Side-chain changes in a nanobody directed at a J domain-containing protein

The starting design was a 118-residue nanobody, modeled with all three complementarity-determining regions (CDRs) against a largely helical surface of a J domain-containing protein from Sordariales. Every complex described here was computed, and every binding outcome is a prediction rather than a measurement.

Target sequence: MERETVRAFFVNGIGLDEVGEKDFAARLKEERVRWHPDKMQQRLGGKVDDKVMRDVTAIFQVVDALWNDTWKKGG

Starting nanobody sequence: EVQLQESGGGLVQAGGSLRLSCAASGSISNYAFLGWYRQAPGKQREVVAVIILGTLLYYVDSVKGRFTISRDNAKNTVYLQMNSLKPEDTAVYYCNVEGFAGRGGDEWGKGTLVTVSS

Residues are numbered sequentially along each chain, not by an antibody scheme. In CDR1, Phe33 lay against the target's Arg34, Trp35, Met40 and Arg43. CDR2 covered hydrophobic surface, including the target's Phe9, Phe10, Trp35 and Leu44. In CDR3, Glu98 formed salt bridges with the target's Arg34 and Arg43, Phe100 rested on the helix carrying Phe9 and Ile14, and Arg103 paired with the target's Glu18. Each new design was made from, and compared with, the best so far, called the template.

The first design, Y58D in CDR2, came out about level with the template in the prediction. Tyr58 had touched the target's Leu44 and Val48 and hydrogen bonded to the Leu44 backbone. The shorter aspartate gave up these contacts and met the target's Val52, while the binder's Leu53 gained Met1 of the target. The tyrosine's contacts thus appeared dispensable, but the change was not kept.

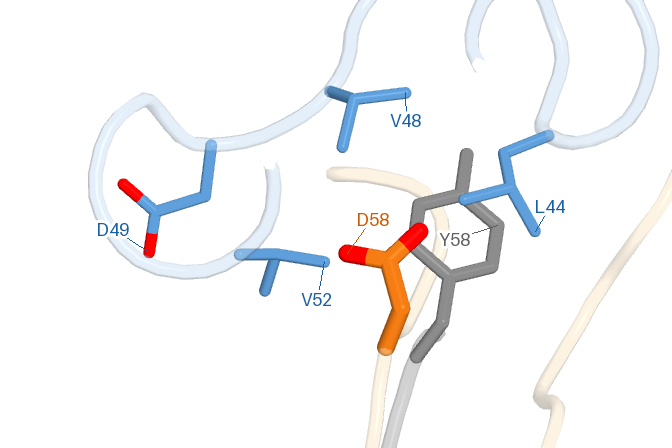
Y58D near the target's Leu44, Val48 and Val52, with the old side chain in gray, the new one in orange and target residues in blue. Here and below, any dashes link polar atoms that lie close in one sampled model; only those that persist from model to model count as bonds in the text.

A32W, in CDR1, also left predicted binding essentially unchanged. Ala32 had only grazed the target, whereas tryptophan reached its Arg34, Trp35, Met40 and Arg43. However, the binder's neighboring Phe33 lost contact with Trp35 and Met40. The large ring seems to have taken over its neighbor's surface for no net gain, and alanine stayed.

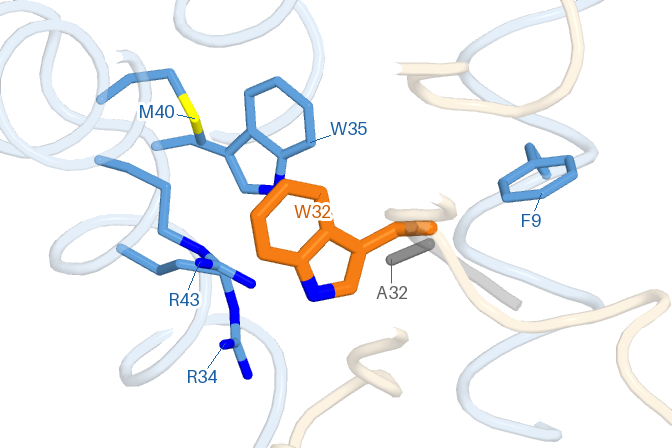
A32W beside the target's Arg34, Trp35, Met40 and Arg43.

The design with L53R was a poorer predicted binder. Leu53 in CDR2 had nestled among the target's Phe9, Phe10, Trp35 and Ile59. Arginine formed a salt bridge with the target's Glu2 and touched Val6, but left Phe10 and Trp35. An ion pair probably could not repay the loss of a nonpolar fit among aromatic rings.

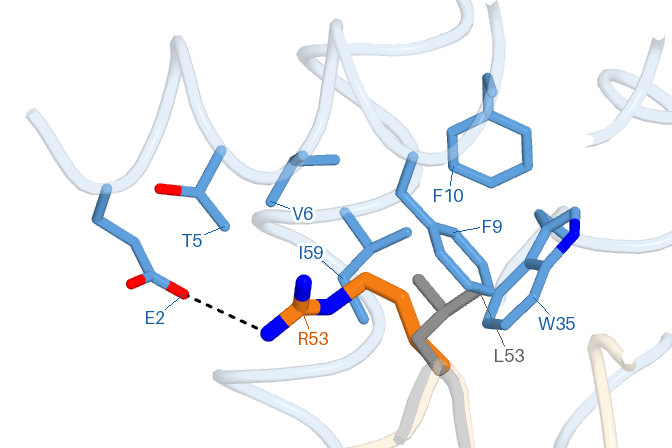
L53R with the target's Glu2, Phe9, Phe10, Trp35 and Ile59.

With A32V, the nanobody came out ahead in the prediction. Valine made steady contact with the target's Arg34 and Trp35, which alanine had scarcely reached, and unlike tryptophan it cost Phe33 nothing. Among other gains, the binder's framework residue Tyr37 hydrogen bonded to the target's Arg43. A small branched side chain apparently filled the available space without crowding, and this design became the template.

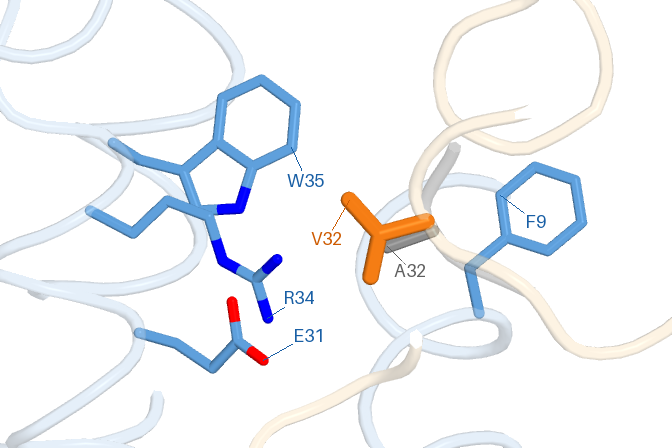
A32V next to the target's Phe9, Arg34 and Trp35.

The paired CDR3 changes F100T/R103Y gave a poorer predicted binder. Phe100 had covered the target's Phe9, Phe10, Gly13 and Ile14, of which threonine retained only Phe10. Arg103 had bridged to Glu18 and hydrogen bonded to the target backbone at Gly13 and Ile14, while tyrosine merely leaned on Ile14. Either the smaller nonpolar surface or the missing charge could have been responsible.

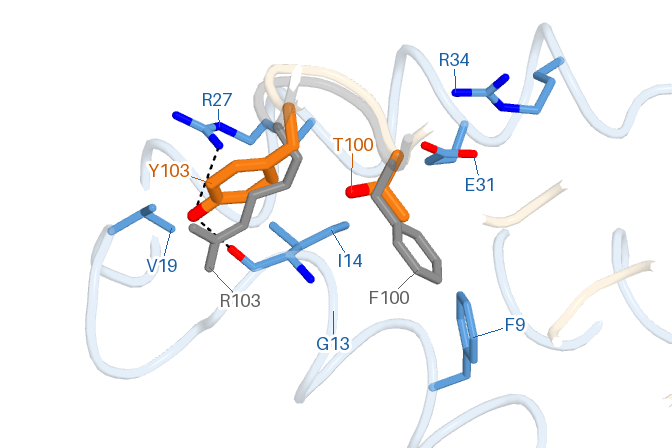
F100T/R103Y near the target's Phe9, Gly13, Ile14 and Arg27.

F100N/R103A likewise fell behind in the prediction. Asn100 abandoned the hydrophobic patch and made a backbone hydrogen bond to the target's Arg27, and Ala103 was too short to replace the arginine's bonds. The binder's Gly99 also lost its backbone hydrogen bond to the target's Arg34, suggesting that the loop had shifted. Again the two effects could not be separated.

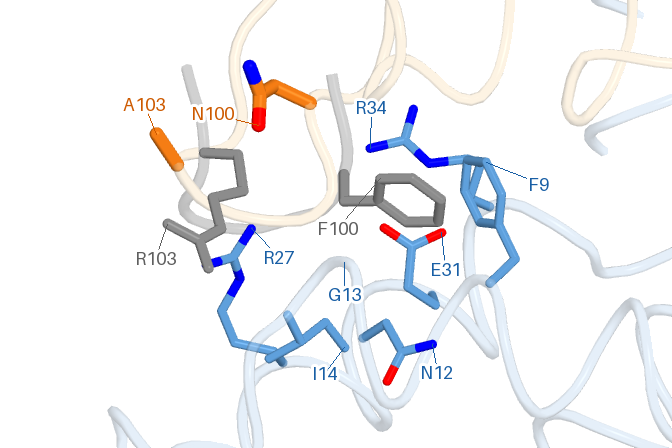
F100N/R103A near the target's Phe9, Gly13, Ile14 and Arg27.

L56I/A101S produced a better predicted binder. In CDR2, Ile56 kept leucine's contact with the target's Asp55, while contact with the target's Met1 passed to the binder's Thr55. In CDR3, Ser101 preserved alanine's place against the target's Arg27, Glu30 and Glu31 and added a hydrogen bond to Glu30. A small hydroxyl group suits such an acidic site, although this design could not show which change mattered. Both were carried into the new template.

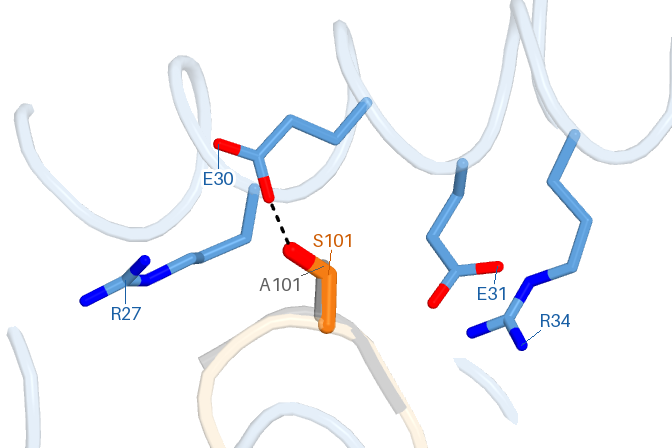
A101S among the target's Arg27, Glu30 and Glu31.

S101H put the design behind in the prediction. Histidine kept the backbone hydrogen bond to the target's Glu31, but lost the hydrogen bond to Glu30 and the contact with Arg27. The ring may have been too bulky for a site that accommodated both alanine and serine.

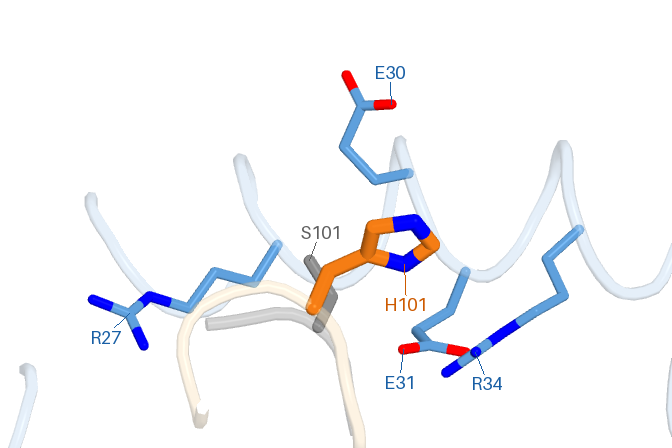
S101H among the target's Arg27, Glu30 and Glu31.

The design carrying E98Y/R103E was a far poorer predicted binder. Tyr98 still touched the target's Arg34 and Arg43 and hydrogen bonded to Arg34, but could not replace the glutamate's salt bridges. Glu103 hardly reached the target, and its charge no longer complemented Glu18. The binder's Asp106 picked up a salt bridge to Arg43, evidently too little to compensate.

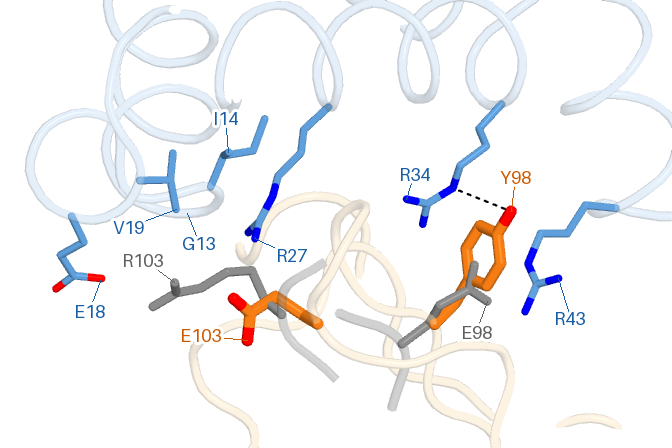
E98Y/R103E with the target's Ile14, Glu18, Arg34 and Arg43.

N96I, at the base of CDR3, came out behind in the prediction. Asn96 had only brushed the target's Arg43, and isoleucine made no lasting contact at all. Such small differences do not explain the outcome.

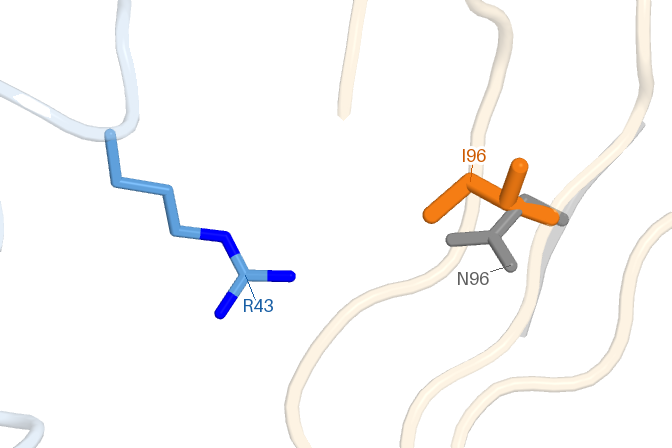
N96I near the target's Arg43.

E98D/R103F fell far behind in the prediction. Asp98 preserved the salt bridges to the target's Arg34 and Arg43, although the binder's Tyr37 lost its hydrogen bond to Arg43. Phe103 made only glancing contact and offered nothing to the target's Glu18 or backbone. This points toward the loss of Arg103 as a major cost, but the shorter acid at position 98 may have contributed.

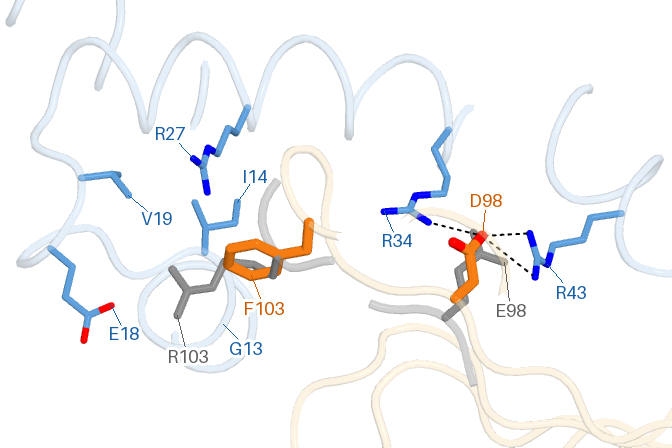
E98D/R103F with the target's Ile14, Glu18, Arg34 and Arg43.

Y58H yielded a better predicted binder. Histidine retained the tyrosine's contacts with the target's Leu44 and Val48 and its hydrogen bond to the Leu44 backbone, while giving up a contact with Val52. The binder's Ile52, Ile56 and Asp61 gained contacts with the target's Leu44, Val52 and Lys47, respectively. Since aspartate had brought no benefit, the advantage may lie in a smaller ring that keeps its grip while letting neighbors approach. This design became the template.

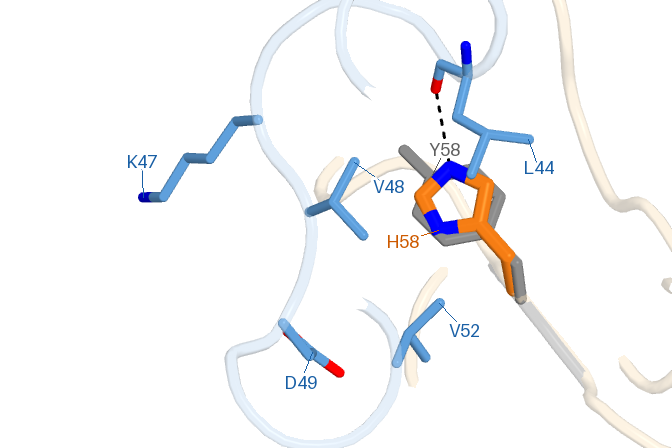
Y58H beside the target's Leu44, Lys47, Val48 and Val52.

F100L made little difference to predicted binding. Leucine covered the target's Phe9, Phe10, Gly13 and Ile14, as phenylalanine had, and also touched Glu31. A sizable hydrophobic side chain therefore seemed sufficient, with no need for an aromatic ring. The template kept Phe100.

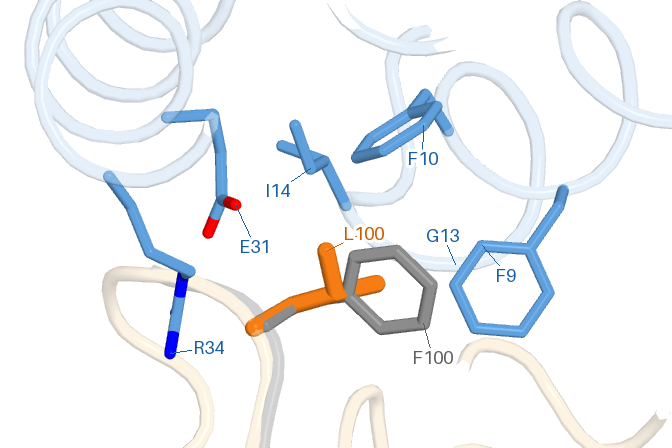
F100L against the target's Phe9, Phe10, Gly13 and Ile14.

The F33L design was about as good a predicted binder as the template. Leucine held the contact with the target's Arg43 but not with Met40, and the binder's Val47 gained Leu44 of the target. Reaching Met40 appeared to matter little, and the change was not adopted.

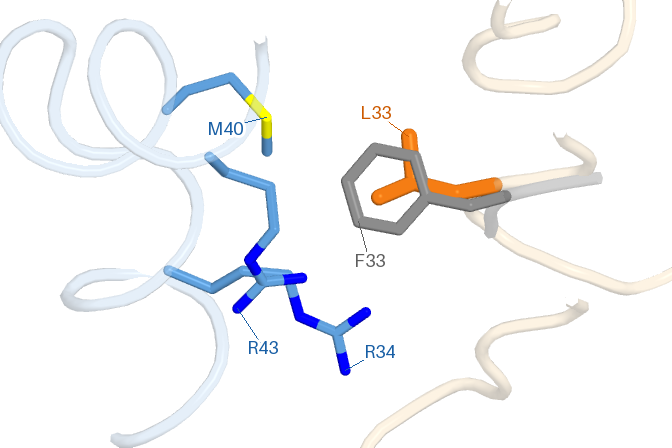
F33L near the target's Arg34, Met40 and Arg43.

L57F/S101A finished roughly even with the template in the prediction and was not kept. Position 57 only skimmed the target's Val52, whether as leucine or phenylalanine. Ala101 lost the hydrogen bond to the target's Glu30 but stayed against Arg27, Glu30 and Glu31. Unless Phe57 masked a loss, small size mattered more here than the hydroxyl, which cautions against crediting serine for the earlier gain from L56I/A101S.

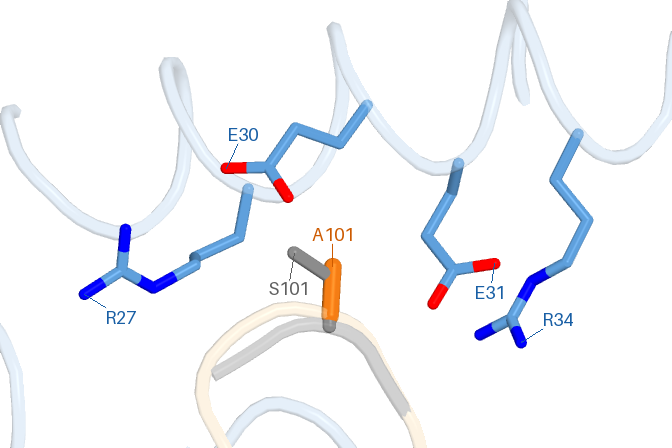
S101A among the target's Arg27, Glu30 and Glu31.

I56Y made the nanobody a poorer predicted binder. Ile56 had rested on the target's Val52 and Asp55. Tyrosine kept Asp55 but exchanged Val52 for Met1 and Ile59, and the binder's Leu53 lost its own contact with Met1. The long ring may have intruded on Leu53, at a position better served by leucine or isoleucine.

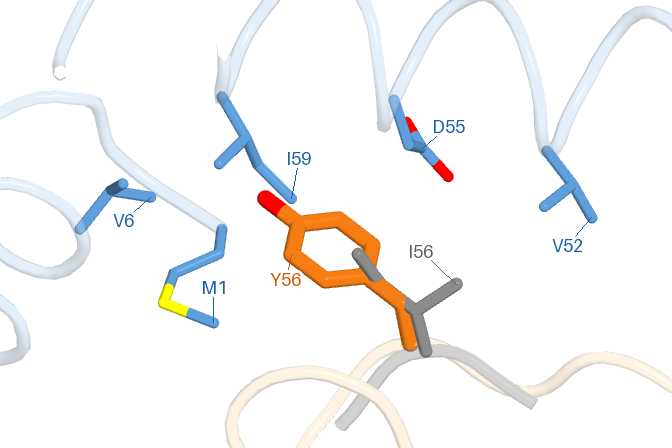
I56Y with the target's Met1, Val52, Asp55 and Ile59.

H58W/S101D came out far behind in the prediction. Trp58 touched the target's Leu44 and Val52 but lost Val48 and the backbone hydrogen bond, and the binder's Ile52 and Asp61 lost the contacts gained with histidine. Asp101 all but left the target, plausibly repelled by Glu30 and Glu31. Bulk at one site and like charge at the other could each have contributed.

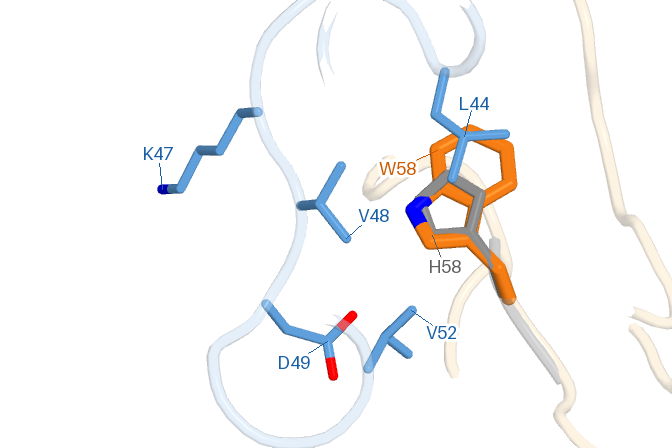
H58W beside the target's Leu44, Lys47, Val48 and Val52.

The best design overall was therefore A32V/L56I/Y58H/A101S, a far better predicted binder than the starting nanobody. Its interface was modeled with confidence and included framework salt bridges from Asp61 and Lys64 to the target's Lys47 and Asp49, respectively.

Final nanobody sequence: EVQLQESGGGLVQAGGSLRLSCAASGSISNYVFLGWYRQAPGKQREVVAVIILGTILHYVDSVKGRFTISRDNAKNTVYLQMNSLKPEDTAVYYCNVEGFSGRGGDEWGKGTLVTVSS

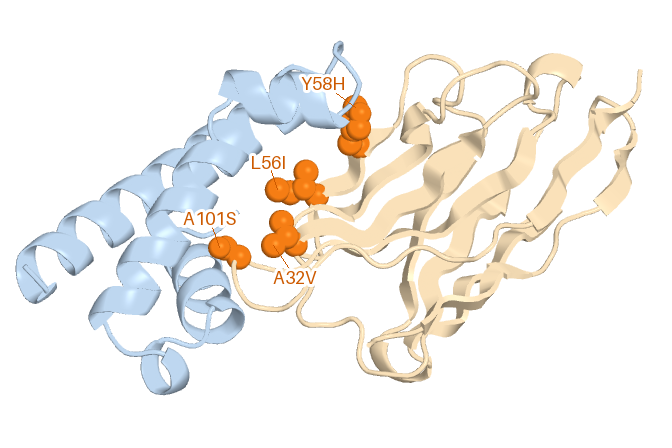
The final complex, with the target in pale blue, the binder in pale orange and the side chains that differ from the start as orange spheres.

Taken together, the predictions favored a binder that covered the target's hydrophobic surface around Phe9, Phe10 and Trp35, using leucine at position 53 and phenylalanine or leucine at 100. They favored complementary charges alongside it, with Glu98 facing the target's Arg34 and Arg43 and Arg103 facing Glu18, although neither was changed alone. Around this core, modest side chains fared best: valine at 32 against the target's Trp35, isoleucine at 56 against Val52 and Asp55, histidine at 58 against Leu44, and serine or alanine at 101 beside Glu30 and Glu31. Position 33 accepted phenylalanine or leucine, and asparagine was preferred to isoleucine at 96. The predictions argued against arginine at 53, large rings at 56 or 101 and loss of Arg103 and, on evidence from paired changes, against small polar residues at 100, tryptophan at 58 and an acid at 101.